Scientist: Which surface does this minibinder cover on its target, a bacterial YbaK/aminoacyl-tRNA synthetase-associated domain-containing protein? Here are the sequences.

Target: MICEAGPVSDPTPDPSLLHPLVAAAVERLDVVADVVPCDPDAADTAVFCETYGYELDDSANTIVVVGKGADPVHAACVVLASAKLSVNSVVRKRLGTKKASFAPGDTTRELTDMEIGGVTALGLPADLPLWVDAAVMSRDRIILGGGNRSSKLVLAPAELLKVPGVEVVPDLAVPVD

Starting binder: SPYNPNEVLIAEIIHGDRLIRIYAIPNWAALYGAAAHGEYYYNVEIEDLIDPDEEEYTVYDREELIDFLEELLA

Backbone model:
């Protein structure tokens, strides 16, 4: 006997809602995800969760970081919205620099070609390292940006492992509270 | 700064033999979730005035900045 969750829980993806780079990555990597439209005024993670009834512990932010120096280096970090990225310790050491910070919005936009408020782990350039906090992998499902301010992706965190070169990093972030 | 053209120096503190500079940077990403409480995050630069060496710390929000400074200036 098969539990009938299939047709009711199988919405048709609408790639026109996603940023083109994100849509291409979802298709290319055969990512299993739901696409959820959202009001651009509610795209920021905390506002989105409150508006649509999601938990911060199920939302995953993608944050670009910079290691400062003569040859700056960057990485994208996926962390739960309920956690703070360990910039001064884990991130800095992994970047291999003396100083690290969040990348500014203009740099993030230039590196990702994504809208601020919608930056996501799928569709990033291949030469941008992608690090996923181990706590993200503990969730049954996570919410990611859609690359723009008008869409989100809902997927099992294991789908992120389809991204070539992705690394799961212990203690990349620390829970708030 | 070549990394943050929109950063604003909001304080300069001499504490003992150290020069501490605090920059506010526009926090363009409420994507930091519940951990981001304001429109700014902060970089704190610490320069040793006796034996030239420089450290920098990234601080998420104003509450963290206050806690950081309380520890640093204690």
């Amino acid at each position: 006997m098969i539990c009938e969750a299939g047709p009711v829980s199988d919405p048709t993806p609408d790639p026109s809602l996603l940023h083109p780079l994100v849509a291409a990555a979802v298709e290319r990597l055969d990512v299993v995800a739901d696409v959820v439209p959202c009001d651009p005024d509610a795209a920021d993670t905390a506002v989105f969760c409150e508006t649509y009834g999601y938990e911060l512990d199920d939302s995953a932010n993608t944050i670009v970081v910079v290691g400062k120096g003569a040859d700056p280096v960057h990485a994208a970090c996926v962390v739960l919205a309920s956690a703070k990225l360990s910039v001064n310790s884990v991130v800095r050491k992994r970047l291999g620099t003396k100083k690290a910070s969040f990348a500014p919005g203009d740099t993030t936009r230039e590196l990702t070609d994504m809208e601020i408020g919608g930056v996501t782990a799928l569709g990033l350039p291949a030469d941008l390292p992608l690090w996923v906090d181990a706590a993200v992998m503990s969730r049954d499902r996570i919410i990611l940006g859609g690359g723009n301010r008008s869409s989100k992706l809902v997927l099992a965190p294991a789908e992120l492992l389809k991204v070539p070169g992705v690394e799961v990093v212990p203690d990349l972030a620390v829970p708030v509270d | 700064s070549p990394y943050n053209p929109n950063e604003v120096l909001i304080a300069e503190i001499i504490h003992g033999d150290r020069l501490i500079r605090i920059y506010a940077i526009p926090n363009w990403a409420a994507l930091y979730g519940a951990a981001a409480h304001g429109e700014y995050y902060y970089n704190v630069e610490i320069e040793d005035l006796i034996d030239p060496d420089e450290e920098e710390y990234t601080v998420y929000d104003r509450e963290e900045l206050i806690d950081f400074l309380e520890e640093l200036l204690a």

Colleague: It covers a patch of strands and loops, where the target's Lys68, Lys84, Lys98 and Lys99 offer positive charge and its Leu56, Phe102 and Ile116 offer hydrophobic surface. The binder meets them mainly with its fourth strand and several loops. All the structures are computed, so every effect on binding is a prediction and not a measurement.

Scientist: The first trial changes the binder's aspartate 53 to tryptophan. What does the aspartate do?

Colleague: It sits in the fourth strand and forms a salt bridge with the target's Lys98. Predicted binding is much weaker with tryptophan, which finds no lasting contact. The binder shifts and also loses its neighboring bridge to the target's Lys99, suggesting that the charge pair helps position the strand.

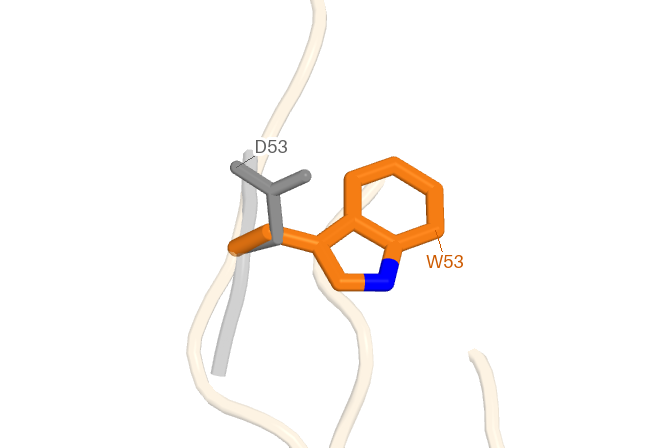
Aspartate 53 to tryptophan, with the old binder laid onto the new pose; old side chains are gray, new ones orange and target residues blue, though none is close enough to draw here. Dashes in these pictures mark polar contacts in a single prediction; the text follows the consensus of the predictions, so the two can differ.

Scientist: What about its neighbor, glutamate 54 to methionine?

Colleague: The glutamate pairs with the target's Lys99. Here the predicted effect is strongly negative. Methionine only grazes that lysine, the pose moves, and the binder's Trp28 loses its packing. A flexible side chain of similar length apparently cannot stand in for the charge.

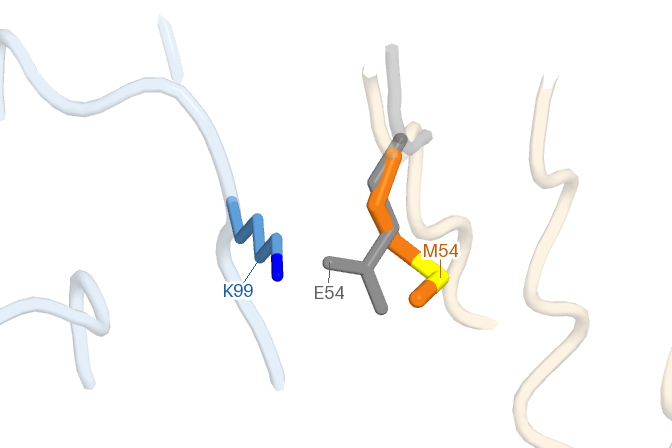
Glutamate 54 to methionine, beside the target's Lys99.

Scientist: And alanine 34 to leucine, in a binder loop?

Colleague: Alanine rests against the target's Leu56 and makes a backbone hydrogen bond with its Ala81. Predicted affinity is far lower, and no reliable bound arrangement emerges. Leucine may be too bulky where the backbones come so close, but there are no contacts to confirm that.

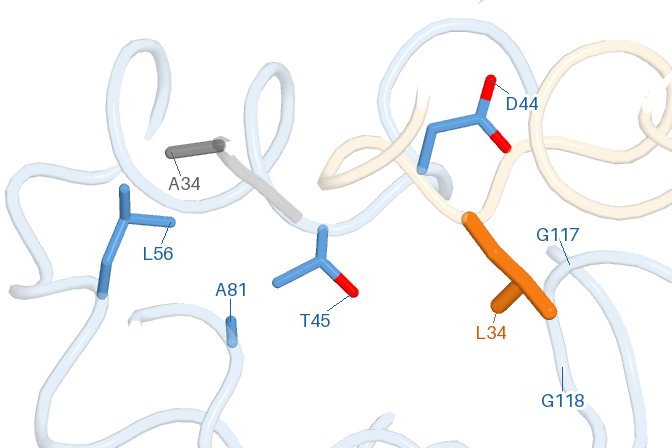
Alanine 34 to leucine, laid onto the earlier design's pose near the target's Leu56, Ala81 and Gly117.

Scientist: Suppose tyrosine 3 to histidine comes together with aspartate 53 to glycine.

Colleague: The tyrosine, in the binder's opening loop, lies against the target's Val66, Lys68 and Pro72 and hydrogen bonds to its Gly69 backbone. The aspartate pairs with Lys98. Together the mutations are predicted to destabilize the complex greatly. Neither new residue holds a contact, and the binder shifts much as it does with tryptophan at 53. That points toward the missing aspartate, though histidine may contribute.

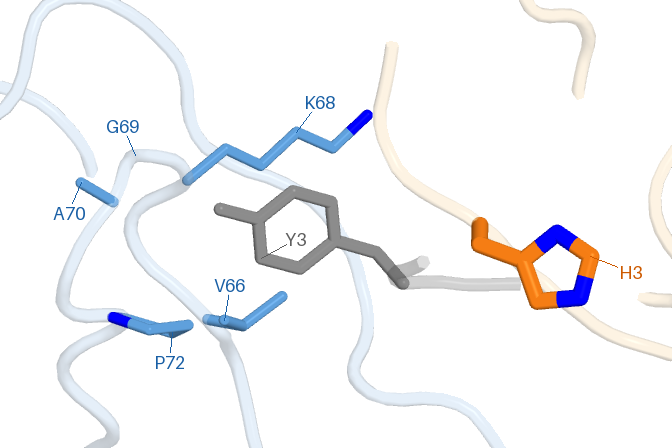
Tyrosine 3 to histidine, near the target's Val66, Lys68, Gly69 and Pro72.

Scientist: How does tryptophan 28 to alanine fare?

Colleague: This loop tryptophan spreads over the target's Ala103, Pro104, Gly105 and Ile116. Predicted binding is about the same without it, so the starting design stays. Alanine just brushes Ile116, which suggests that the ring adds little despite the area it covers.

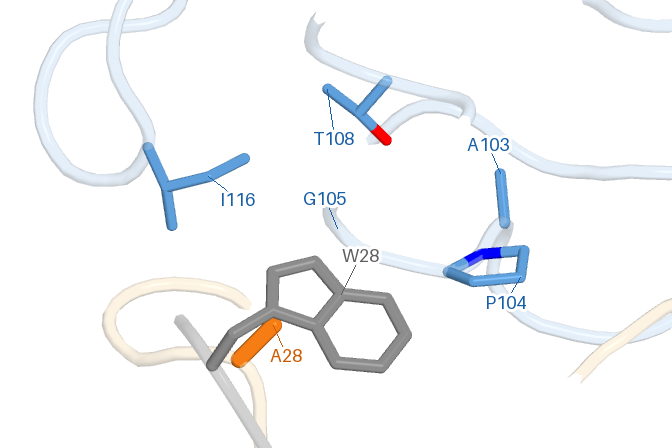
Tryptophan 28 to alanine, near the target's Ala103, Pro104, Gly105 and Ile116.

Scientist: What happens with asparagine 4 to phenylalanine?

Colleague: The asparagine, in the opening loop, only skims the target's Lys68, Ser101 and Pro104. The predicted effect is negative. Phenylalanine does settle against Pro104, but the binder's Tyr41 loses its hydrogen bond to the target's Phe102 backbone, and the binder's Thr58 stops packing against Ser101. The new contact seems to cost more than it brings.

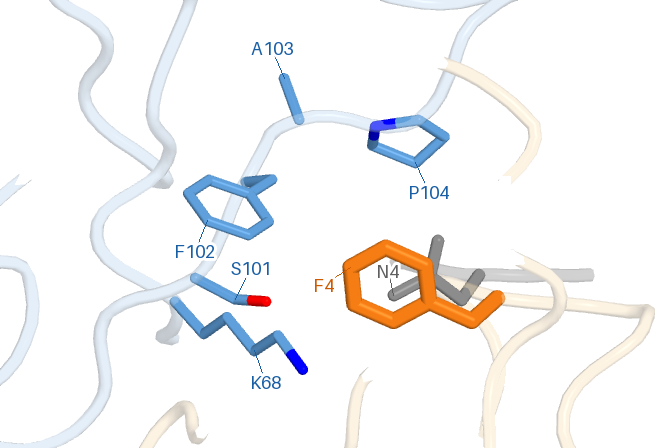
Asparagine 4 to phenylalanine, near the target's Lys68, Ser101 and Pro104.

Scientist: And glutamate 54 to lysine?

Colleague: This replaces the partner of the target's Lys99 with a positive residue. Predicted binding is far weaker. The new lysine has no stable contact, the binder shifts, and its Asp53 lets go of the target's Lys98. Since neutral methionine also does poorly, losing the acid is probably enough, whatever repulsion adds. The starting design remains the best so far.

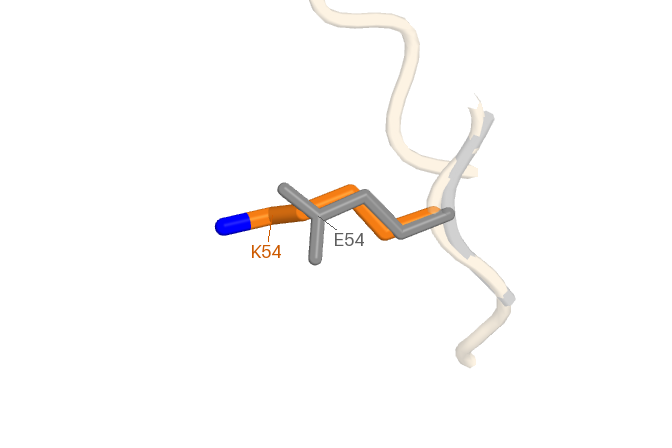
Glutamate 54 to lysine, with the old binder laid onto the new pose and no target residue close enough to draw.

Scientist: This trial pairs alanine 30 to glutamate with alanine 34 to proline. What are those loop residues touching?

Colleague: Ala30 has no regular partner, while Ala34 meets the target's Leu56 and Ala81. Predicted affinity is higher, and this becomes the best design so far. Glu30 hydrogen bonds to the backbone of the target's Gly117, Gly118 and Val119, and through its own backbone to Asn61. Pro34 packs against Leu56 and Ala81, and the binder's Glu56 gains backbone bonds to the target's Arg92 and Lys98.

Glycine-rich loops often offer backbone NH groups that suit a carboxylate, and proline may stiffen the binder's loop without much bulk. Neither mutation appears alone, so the credit stays with the pair.

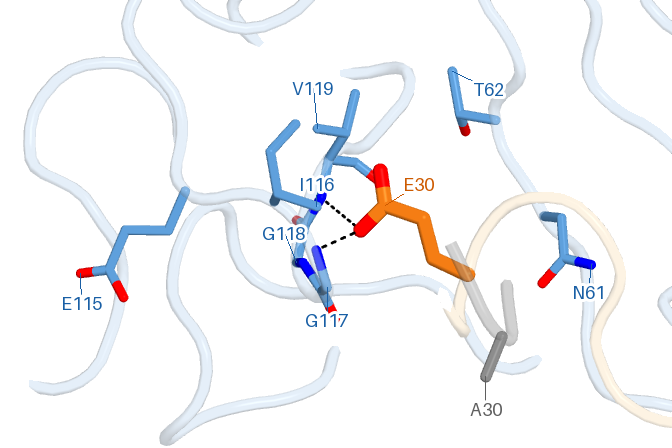
Alanine 30 to glutamate, near the target's Asn61, Gly117, Gly118 and Val119.

Scientist: From that design, what about proline 34 to leucine with glutamate 64 to arginine?

Colleague: The proline packs against the target's Leu56 and Ala81, and the glutamate, in the binder's helix, bridges to its Lys84. The predicted effect is heavily negative. Leucine keeps the proline's partners, but arginine puts positive charge beside Lys84, the pose moves, and the binder's Glu30 loses hydrogen bonds. Repulsion and crowding are both plausible, especially as leucine at 34 also does poorly alone.

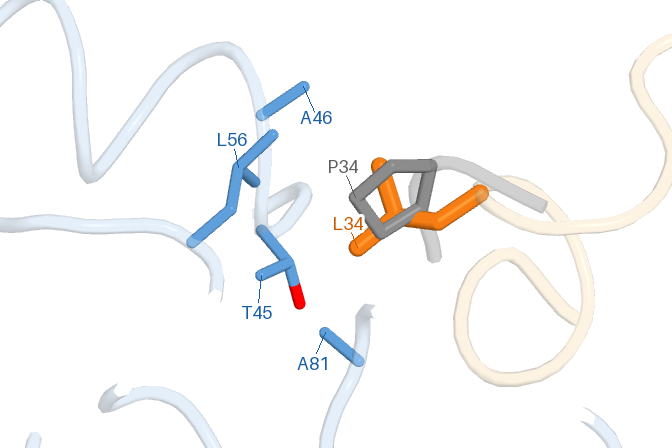
Proline 34 to leucine, near the target's Leu56 and Ala81.

Scientist: Take glutamate 56 to arginine with threonine 58 to serine, both in the fourth strand.

Colleague: Besides its backbone bonds, Glu56 packs against the target's Lys68 and Lys99 and forms a salt bridge with Lys68. Thr58 touches the target's Val87 and Phe102 and hydrogen bonds with its Asn88 and Ala100. Predicted binding is much weaker, and the binder has no dependable pose. Arginine would bring positive charge among lysines, and serine lacks threonine's methyl group, but their shares cannot be separated.

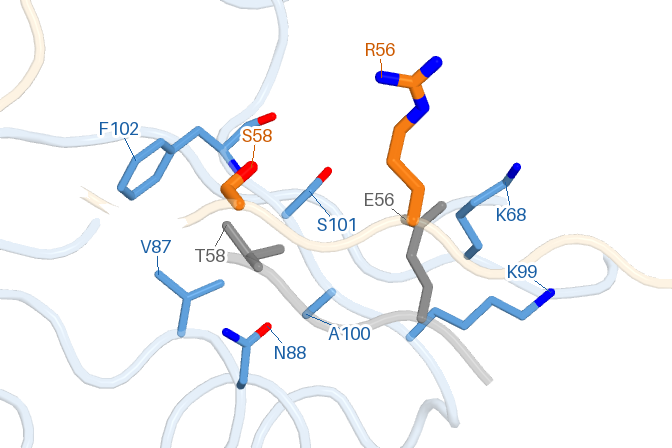
Glutamate 56 to arginine and threonine 58 to serine, near the target's Lys68, Val87, Asn88 and Phe102.

Scientist: How about glycine 33 to tyrosine with tyrosine 41 to threonine?

Colleague: The loop glycine has no consistent contact, and Tyr41, in the third strand, leans on the target's Phe102. This pair is predicted to destabilize the complex severely. Both new residues touch Phe102, but the binder shifts and its Glu30 loses bonds to the target's Asn61 and Gly117. The loop may need glycine's flexibility, or Phe102 may need the original ring.

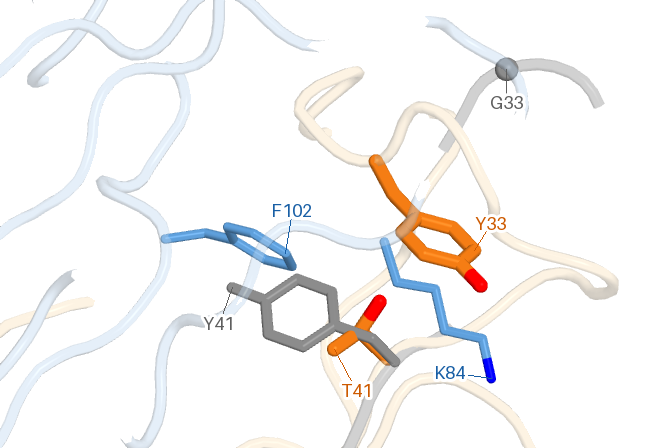
Glycine 33 to tyrosine and tyrosine 41 to threonine, with the old binder laid onto the new pose near the target's Lys84 and Phe102.

Scientist: And tyrosine 3 to methionine?

Colleague: In the best design so far, this tyrosine makes only glancing contact with the target's Lys68. Predicted affinity is essentially unchanged, and the mutation is not kept. Methionine lies against Lys68 and Pro72, but that peripheral packing appears to be worth little.

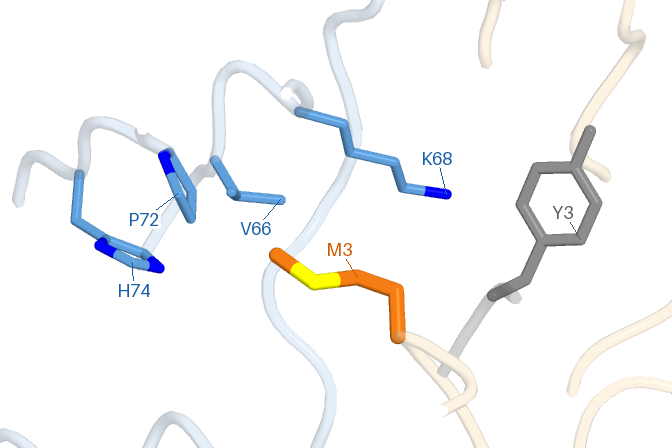
Tyrosine 3 to methionine, near the target's Lys68 and Pro72.

Scientist: What if glutamate 56 to tyrosine is combined with glutamate 64 to tyrosine?

Colleague: These glutamates form salt bridges with the target's Lys68 and Lys84, respectively. Predicted binding is weaker. Tyr56 hydrogen bonds to Lys68 and Tyr64 packs against Lys84, but both bridges go, along with the backbone bonds at 56 and the binder's Asp53 bridge to Lys98. A disturbed strand or the lost charge at 64 could be responsible.

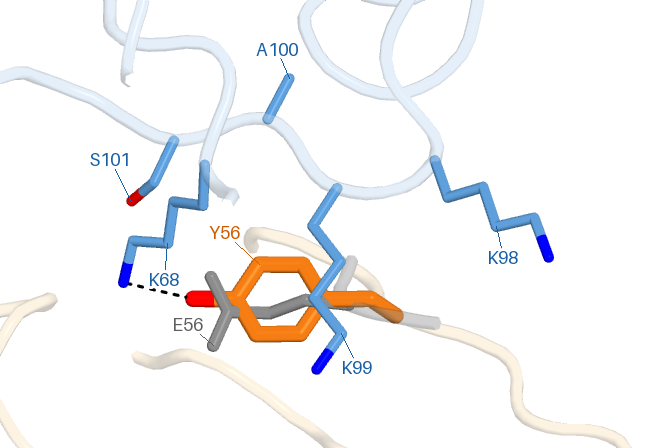
Glutamate 56 to tyrosine, near the target's Lys68, Lys98 and Lys99.

Scientist: What does glutamate 56 to valine do alone?

Colleague: Again, the glutamate bridges to the target's Lys68, packs against Lys99 and makes backbone bonds with Arg92 and Lys98. The mutation is predicted to stabilize the complex, giving a new best design so far. Valine keeps the backbone bonds and the Lys99 packing, while the binder's Tyr3 gains contacts with the target's Val66, His74 and Pro104. The salt bridge therefore looks dispensable. Valine's branched side chain favors strand geometry, which may support the backbone pairing.

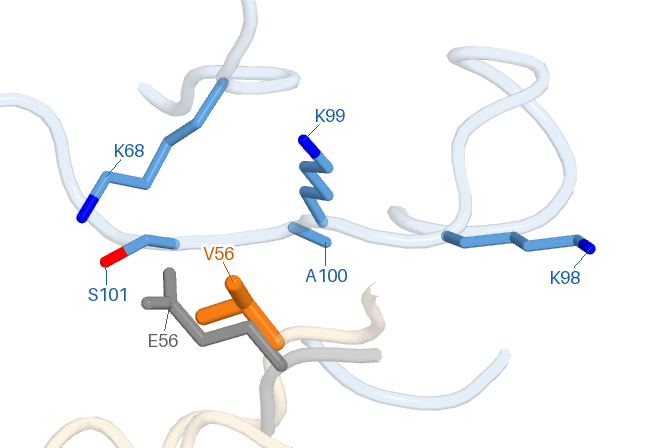
Glutamate 56 to valine, near the target's Lys68, Lys98 and Lys99.

Scientist: With valine in place, what about tyrosine 57 to tryptophan?

Colleague: This fourth-strand tyrosine lies against the target's Asn88 and Arg92 and hydrogen bonds to the arginine. The predicted effect is roughly neutral, so tyrosine stays. Tryptophan packs against the same residues without the hydrogen bond, suggesting that either aromatic face serves.

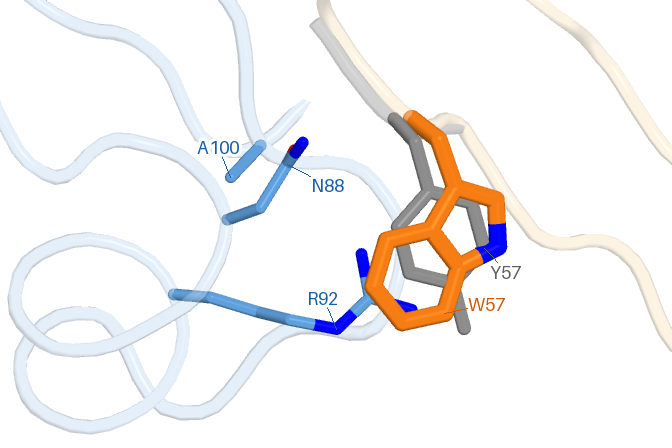
Tyrosine 57 to tryptophan, near the target's Asn88 and Arg92.

Scientist: And alanine 35 to arginine with aspartate 61 to lysine?

Colleague: Both sit in binder loops. Ala35 makes a backbone bond with the target's Ala81 and touches Ala83, while Asp61 pairs with its Lys84. Predicted affinity is far lower, with no trustworthy pose to inspect. Arginine may crowd a close backbone contact, and lysine would face a like charge, so either could be the cause.

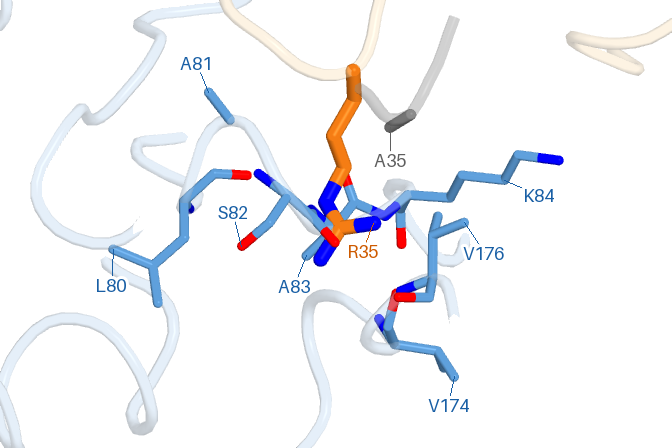
Alanine 35 to arginine, laid onto the earlier design's pose near the target's Ala81, Ala83 and Lys84.

Scientist: How does tyrosine 3 to glutamine fare with tyrosine 57 to methionine?

Colleague: Tyr3 now packs against the target's Val66, Pro104 and Thr107 and hydrogen bonds to its His74, while Tyr57 meets Asn88 and Arg92. Predicted binding is much weaker. Glutamine reaches only Lys68, methionine keeps only Asn88, and the binder's Val56 loses its backbone bond to Arg92. A ring at 57 may steady that region, but the change at 3 could matter too.

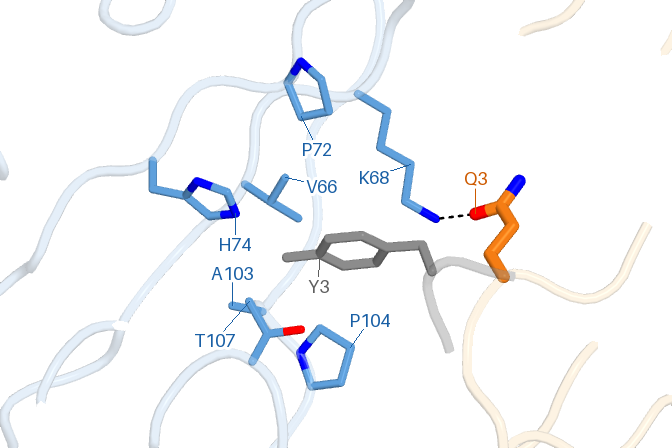
Tyrosine 3 to glutamine, near the target's Val66, Lys68, His74 and Pro104.

Scientist: What about tryptophan 28 to tyrosine with alanine 29 to glycine?

Colleague: Both loop residues touch the target's Ile116, and the tryptophan also covers Ala103 through Gly105. Predicted affinity stays about level, and the pair is not kept. The new residues hardly reach the target, while the binder's Glu30 trades its bonds to Asn61 and Gly117 for one to Gly105. That rearrangement may compensate, and position 28 again looks tolerant.

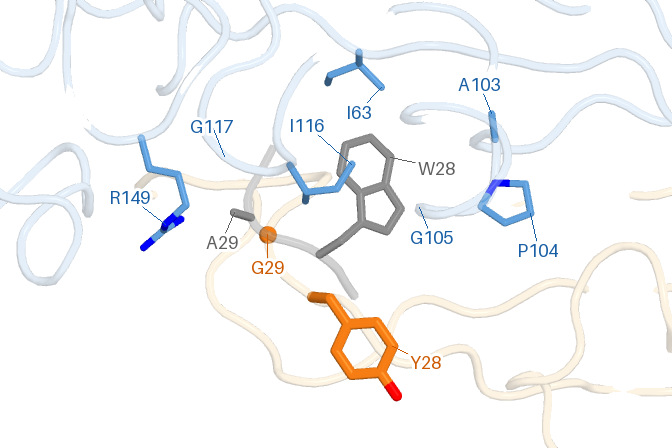
Tryptophan 28 to tyrosine and alanine 29 to glycine, near the target's Pro104, Gly105, Ile116 and Gly117.

Scientist: Which design is best overall?

Colleague: The one carrying alanine 30 to glutamate, alanine 34 to proline and glutamate 56 to valine. Its predicted binding is far stronger than the starting design's, and its interface is modeled with confidence.

Final binder: SPYNPNEVLIAEIIHGDRLIRIYAIPNWAELYGPAAHGEYYYNVEIEDLIDPDEEVYTVYDREELIDFLEELLA

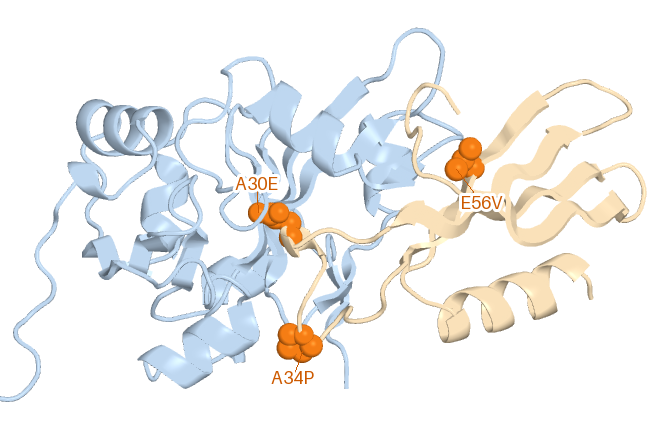
The final complex, with the target pale blue, the binder pale orange and the side chains that differ from the start shown as orange spheres.

Scientist: So what does this target want from a binder?

Colleague: The predictions favor a strand with acids at 53 and 54 facing the target's Lys98 and Lys99, followed by valine at 56, whose backbone bonds to Arg92 and Lys98. They also favor glutamate at 30, against the target's Gly117 to Val119 backbone, together with compact proline at 34 beside its Leu56.

With less certainty, because the evidence comes from paired mutations, they support keeping the binder's Gly33, Ala35, Tyr41 and Thr58, an aromatic ring at 57, and acids at 61 and 64 around the target's Lys84. Position 28 is forgiving.

The predictions argue against removing the acids at 53 and 54, putting positive charge beside the target's lysines, and placing leucine at 34 or phenylalanine at 4, where added bulk seems to disturb the fit.